The target was the AlpA family phage regulatory protein from Acinetobacter.

Target sequence: MQQYYRMYDLATTAARSSRIYTTKDGKTRIIKGRPEHKGLLPMGESTIWEKVRSGEFPKPIRLSERVTVWRQEDIQNWIESKAKARN

Starting nanobody, numbered sequentially along the chain: EVQLLESGGGEVQPGGSLRLSCAASGFTFGGFVMSWYRQAPGKQREWVSTIAMMDLTVYAESVKGRFTISRDNAKNTLYLQMSSLRAEDTAVYYCAADNMIDDDSHPDGDRDYDYWGQGTLVTVKP

All structures and effects on binding were computed with a model, and none was measured.

## Round 1: M53D/D102E

With M53D/D102E, predicted binding to the target dropped sharply, and the starting design was kept. Met53 in the binder's CDR2 had lain against target Lys38, Gly39, Leu40 and Leu41, with a hydrogen bond between its backbone and that of Leu40. Asp102 in CDR3 had only grazed target Lys82 and Arg86. The variant could not be placed reliably on the target. A charge beside two leucines was a plausible cause, although the two replacements were not tested separately.

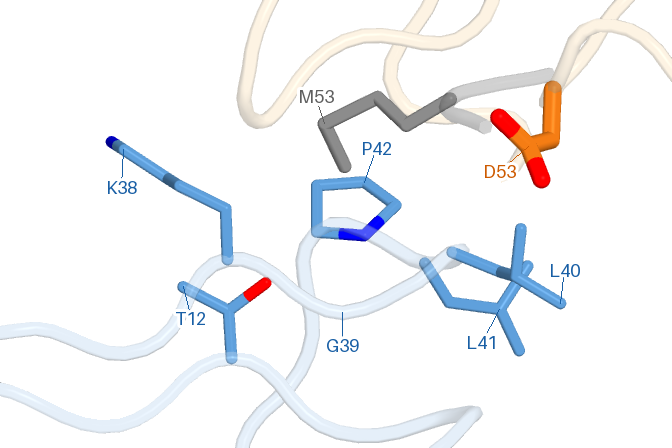
M53D beside target residues Lys38 to Pro42, with the old side chain in gray, the new one in orange and the target's residues in blue. In every panel, a dashed line is a polar contact in that particular model; the text counts only contacts that most of the models share.

## Round 2: V58I

V58I produced looser predicted binding than the best design so far and was dropped. Val58 in the binder's CDR2 had rested against Gln76 and Ile79 on a target helix, whereas the variant had no dependable modelled position. Isoleucine keeps valine's branching and hydrophobic character while adding one carbon, so the loss suggested that this site had little spare room.

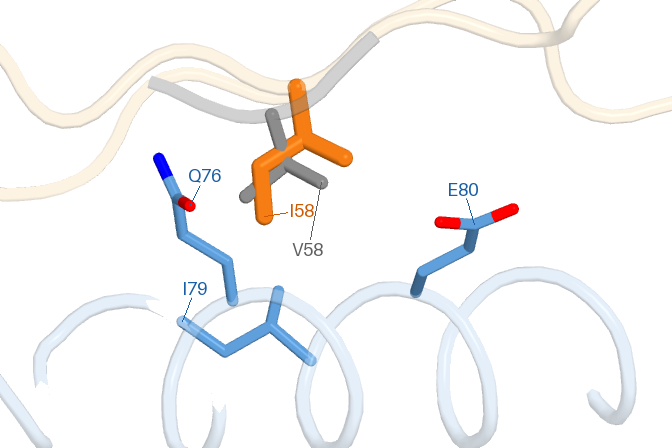
V58I beside target Gln76, Ile79 and Glu80.

## Round 3: I101L

The I101L variant was predicted to bind much like the best design so far and was not kept. In the binder's CDR3, leucine touched target Pro42 as isoleucine had. Binder Met100 also reached Pro42, while Met53 lost contact with target Lys38. Either branching pattern apparently suited this nonpolar contact.

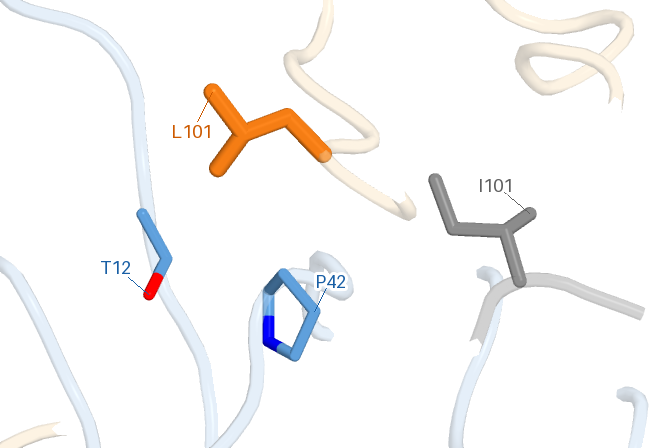
I101L near target Thr12 and Pro42, with the old binder laid onto the new pose.

## Round 4: T50V/V58Y

When T50V/V58Y was tried, modelled binding fell steeply, and the pair was discarded. Both CDR2 residues had leaned on target Ile79, with Val58 also meeting target Gln76. No trustworthy complex emerged for the variant. Valine removed the hydroxyl at position 50, and tyrosine put a large ring at position 58. Crowding by the ring would agree with round 2, but the lost hydroxyl could also have mattered.

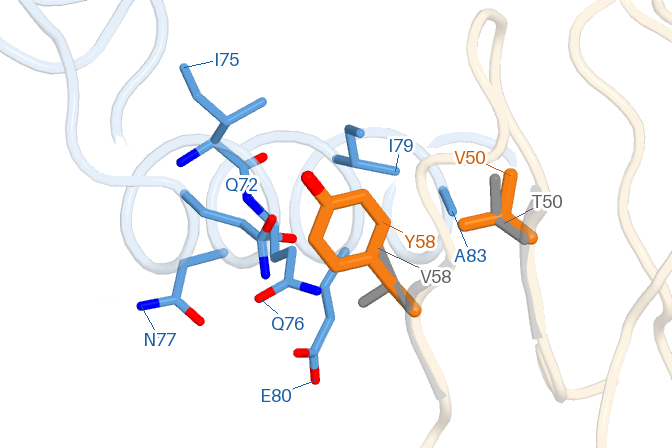
T50V/V58Y near target Gln76, Ile79 and Glu80, with the variant laid onto the earlier design's pose.

## Round 5: G30R/I101V

G30R/I101V gave predicted binding equivalent to that of the best design so far, and neither replacement was carried forward. In the binder's CDR1, Arg30 lay against target Lys38, which glycine had scarcely reached. The binder shifted, Val101 met target Met43 in place of Pro42, and binder Met100 picked up Pro42. The contacts were rearranged without evident benefit, and the new one at position 30 paired two positively charged residues.

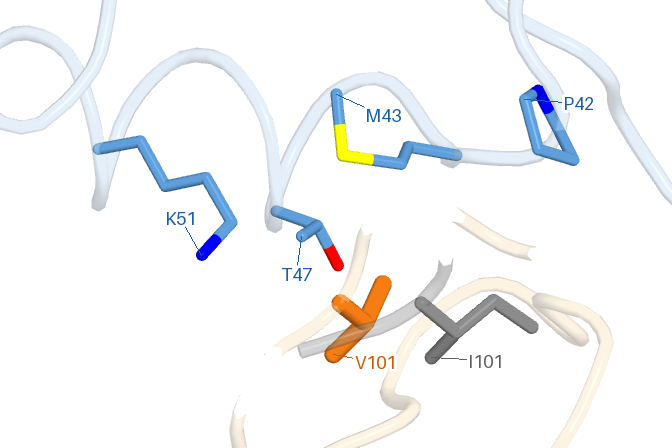
I101V near target Pro42, Met43, Thr47 and Lys51.

## Round 6: D98F

The D98F variant bound about as well as the best design so far in the model and was not adopted. Asp98 in CDR3 had formed a salt bridge with target Arg86, whereas phenylalanine found no lasting partner. Binder Met54 gained target Gly39, but Met53 lost its contact with target Lys38 and its backbone hydrogen bond to Leu40. The salt bridge therefore seemed dispensable, as can happen when the cost of removing water from two charges offsets their attraction.

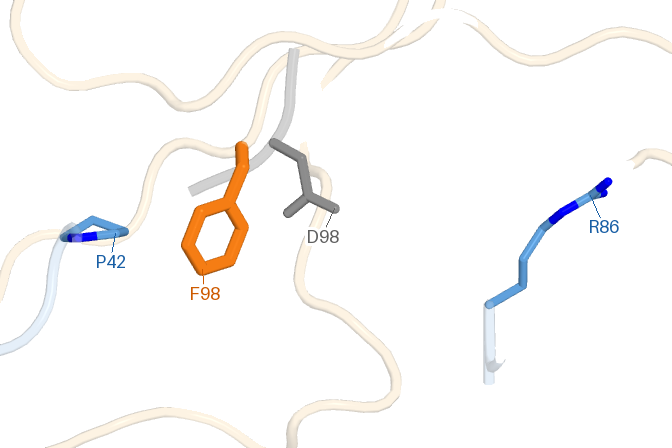
D98F with target Pro42 and Arg86.

## Round 7: D102Y

With D102Y, predicted binding held steady, so Asp102 stayed. Where the binder's aspartate had only brushed target Lys82 and Arg86, tyrosine settled against Pro42 and Met43 and made a hydrogen bond to the backbone of Pro42. Binder Met100 also gained target Ala83, and binder Ile101 gained target Leu41. The contacts did not explain why this richer interface fared no better.

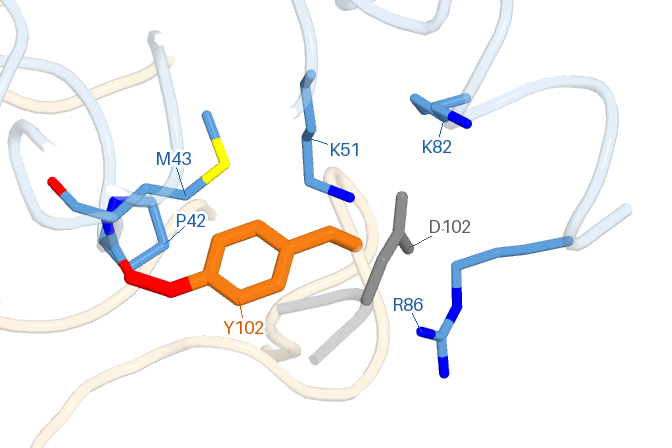
D102Y among target Pro42, Met43, Lys51, Lys82 and Arg86.

## Round 8: V58Q

V58Q produced far looser computed binding than the best design so far and was rejected. The binder's valine had fitted against target Gln76 and Ile79, but with glutamine the model found no convincing arrangement. Glutamine is both longer and more polar than valine. Together with the isoleucine and tyrosine variants, it pointed to a need for a compact, nonpolar side chain here.

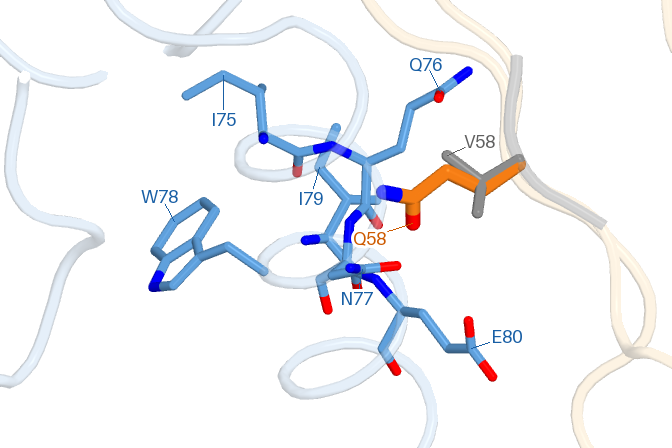
V58Q beside target residues Ile75 to Glu80, with the variant laid onto the earlier design's pose.

## Round 9: L56I

The L56I variant was predicted to bind much more loosely, and Leu56 was retained. This CDR2 leucine had spanned Leu40 in a target loop and Gln72 and Gln76 in a target helix. With isoleucine, the binder's placement became uncertain. The two side chains have the same atoms, but isoleucine branches closer to the backbone, so shape probably mattered here in a way it had not at position 101.

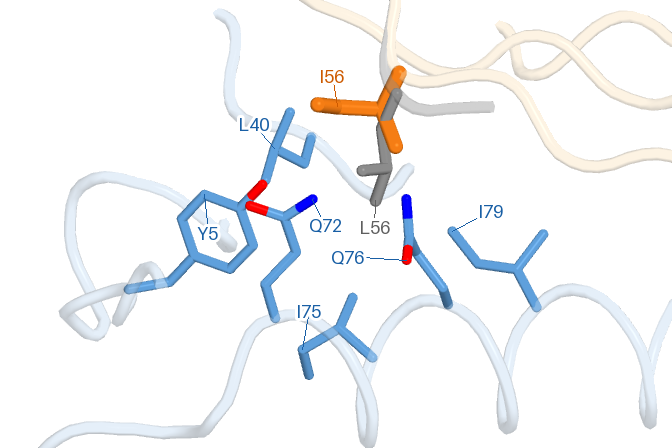
L56I among target Tyr5, Leu40, Gln72, Ile75 and Gln76.

## Round 10: T50Y

When T50Y was tried, modelled binding dropped heavily, and the replacement was set aside. Binder Thr50 had sat against target Ile79, and no reliable complex was obtained with tyrosine. The likely reading was that an aromatic ring could not fit where a small side chain had met the helix.

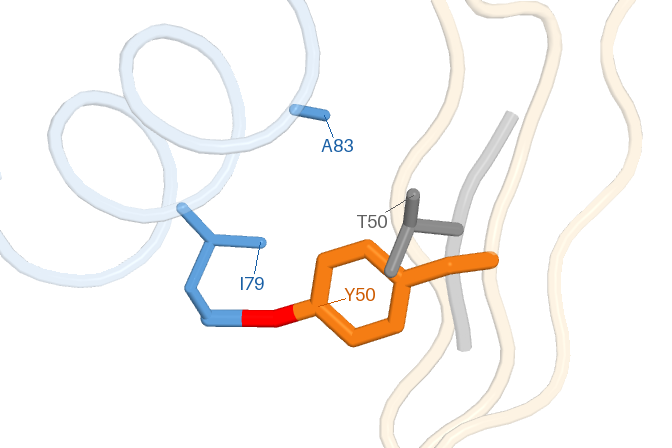
T50Y beside target Ile79 and Ala83.

## Round 11: L56N

L56N gave much weaker predicted binding than the best design so far and was not kept. The binder's leucine had touched target Leu40, Gln72 and Gln76, while the variant could not be positioned with any certainty. Asparagine branches at the same point as leucine but ends in a polar amide. Read alongside round 9, this suggested that the site needed both leucine's shape and its hydrophobic surface.

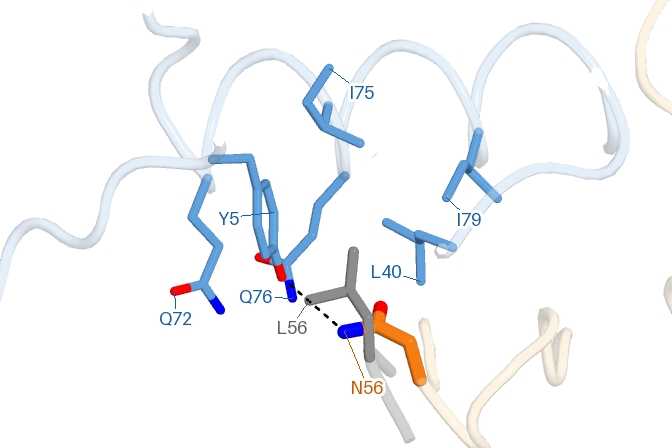
L56N among target Tyr5, Leu40, Gln72, Ile75 and Gln76.

## Round 12: G30S

The G30S variant was predicted to bind the target more tightly and became the best design so far. Binder Gly30 had hardly met target Lys38, but serine formed a hydrogen bond with it, and the binder shifted on the target. A small, neutral hydroxyl can accept a hydrogen bond from lysine, which the arginine of round 5 was ill suited to do. That bond plausibly helped, though the shift may also have contributed.

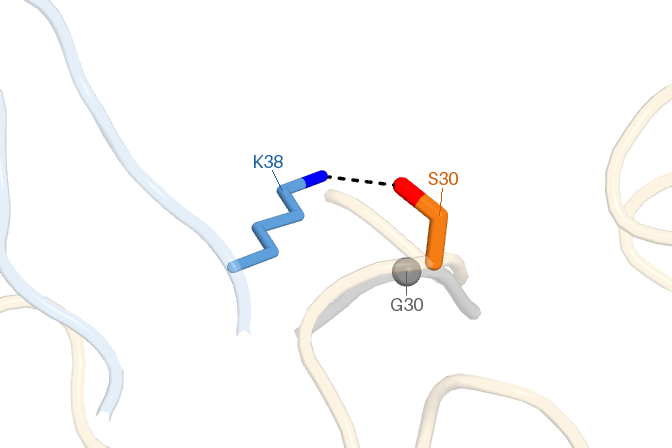
G30S beside target Lys38.

## Round 13: T57W/Y113K

With T57W/Y113K added to G30S, predicted binding rose, making this the best design so far. In CDR2, Trp57 kept the hydrogen bond that Thr57 had made through its backbone to target Gln76. In CDR3, neither tyrosine nor lysine at position 113 held a consistent contact with the target. Binder Val33 lost touch with target Pro42. These contacts did not explain the gain, and neither replacement could be credited alone.

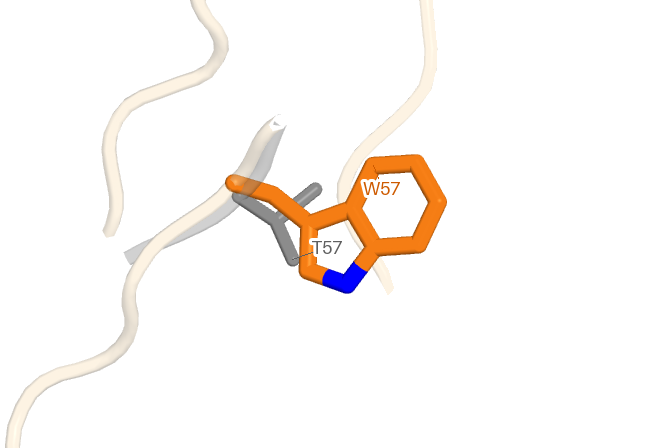
T57W, with no target residue close enough to be drawn.

## Round 14: D114E

D114E produced computed binding on a par with the best design so far and was not carried forward. In that design, Asp114 in CDR3 lay against target Arg86 and formed a salt bridge with it, and the longer glutamate did both as well. Arg86 also gained a salt bridge with binder Asp112 and a hydrogen bond with the backbone of binder Ile101, while Met53 no longer rested on target Leu40. The extra polar contacts brought no net benefit.

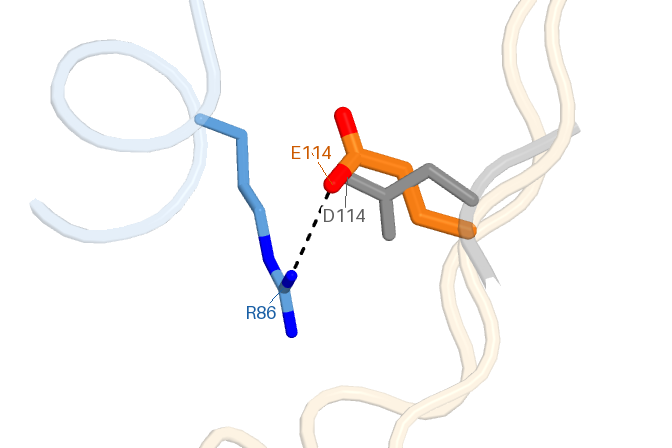
D114E beside target Arg86.

## Round 15: G31D/D114S

The G31D/D114S variant was predicted to bind about like the best design so far, which stayed in place. Binder Gly31 had only skimmed target Lys38 and Pro42. Aspartate there formed a salt bridge with Lys38 but also came near the like charge of target Glu36. Ser114 gave up the salt bridge and most contact with target Arg86, while binder Asp112 paired with that arginine and Val33 regained target Pro42. Gains and losses may have cancelled.

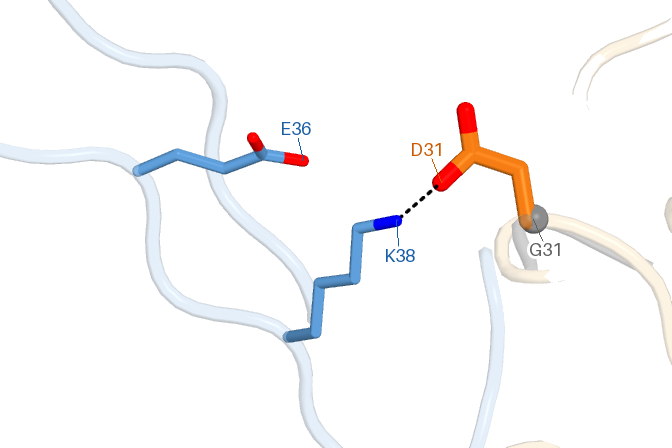
G31D near target Glu36 and Lys38.

## Round 16: L56P

When L56P was tried, modelled binding fell sharply, and the replacement was discarded. In the best design so far, binder Leu56 nestled among target Tyr5, Leu40, Gln72, Ile75 and Gln76. The proline variant gave no dependable complex. Proline lacks leucine's reach and restricts the backbone, so it may have both left this site unfilled and distorted CDR2.

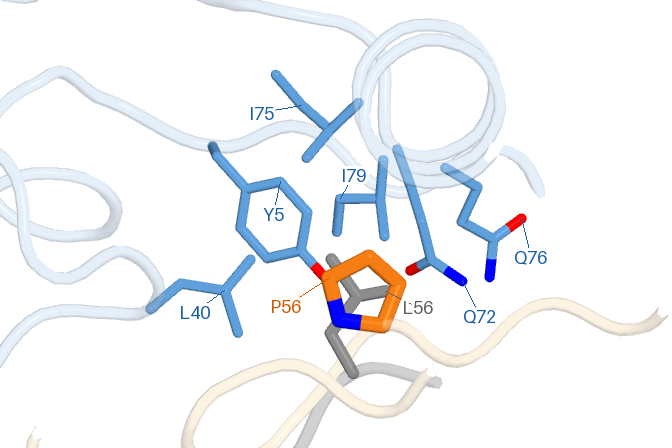
L56P among target Tyr5, Leu40, Gln72, Ile75 and Gln76.

## Round 17: L56D

L56D produced far looser predicted binding than the best design so far and was rejected. The model could not settle on a placement for the variant. Aspartate would have brought a short, charged side chain to where the binder's leucine met target Tyr5, Leu40 and Ile75. Burying a charge there was probably costly, consistent with the preference for leucine over isoleucine, asparagine and proline.

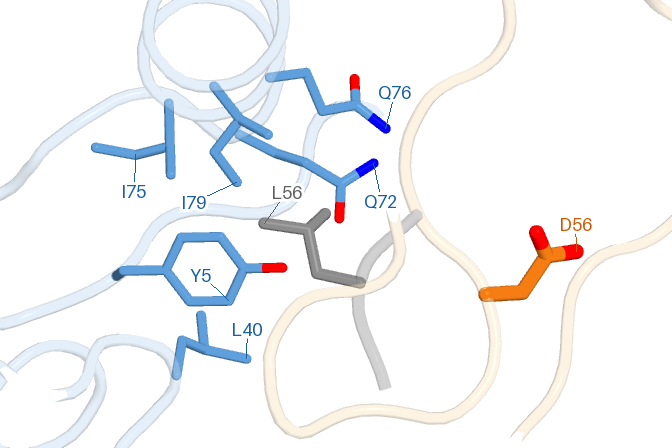
L56D among target Tyr5, Leu40, Gln72, Ile75 and Gln76, with the variant laid onto the earlier design's pose.

## Round 18: D114F

The D114F variant was predicted to bind more tightly and became the best design so far. Binder Phe114 stayed against target Arg86, though without aspartate's salt bridge. Binder Asp112 paired with Arg86, binder Asp102 gained a salt bridge with target Lys51, and Met53 lost target Lys38. An aromatic ring can interact favorably with arginine's flat, charged end, which may have accounted for the gain. The Asp112 bridge was unlikely to be the whole reason, since it had also appeared in rounds 14 and 15.

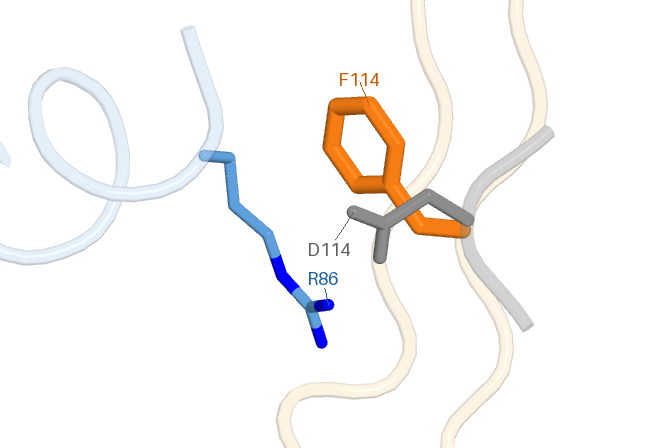
D114F beside target Arg86.

## Round 19: F114Y

With F114Y, predicted binding held steady, and Phe114 was retained. The binder's tyrosine rested on target Arg86 as phenylalanine had. The added hydroxyl made no evident difference, supporting the inference that the ring was the useful feature.

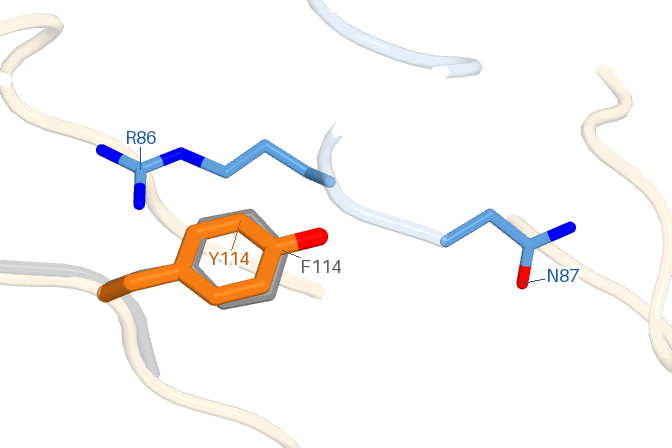
F114Y beside target Arg86 and Asn87.

## The final design

The best design overall came from round 18 and carried G30S/T57W/Y113K/D114F. Its predicted binding was far better than that of the start, and its interface was modelled with confidence.

Final sequence: EVQLLESGGGEVQPGGSLRLSCAASGFTFSGFVMSWYRQAPGKQREWVSTIAMMDLWVYAESVKGRFTISRDNAKNTLYLQMSSLRAEDTAVYYCAADNMIDDDSHPDGDRDKFYWGQGTLVTVKP

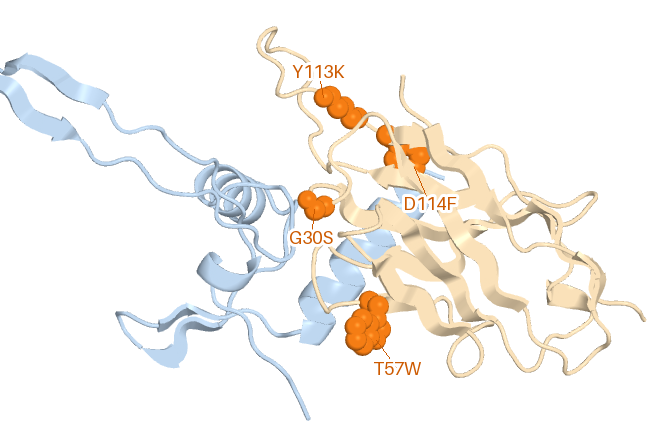
The whole final complex, with the target in pale blue, the binder in pale orange and the side chains that differ from the start as orange spheres.

## What the target wanted from a binder

The predictions favored a closely fitted CDR2 against the target's Lys38 to Pro42 loop and the helix bearing Gln72, Ile75, Gln76 and Ile79. That meant leucine at binder position 56, compact valine at 58 and a small residue such as threonine at 50. Nonpolar Met53 probably belonged with them, although it was changed only in a pair. Binder framework residues Tyr37, Arg45 and Trp47 extended the interface over target Glu80, Ala83, Lys84 and Asn87, but were never varied.

Around this core, the predictions favored a small hydrogen-bonding side chain at binder position 30 for target Lys38, and an aromatic ring at 114 for target Arg86. Binder Trp57 and Lys113 helped as a pair, for unexplained reasons. In the final CDR3, Met100 lay against target Pro42, Trp78 and Lys82, Asp98 and Asp112 paired with target Arg86, and Asp102 paired with target Lys51 and Lys82. Binder positions 98, 101 and 102 had nevertheless tolerated change in the starting design.

The changes to avoid, according to the predictions, lay in CDR2: added bulk at 50 or 58, altered branching, polarity, charge or proline at 56, and probably a charge at 53.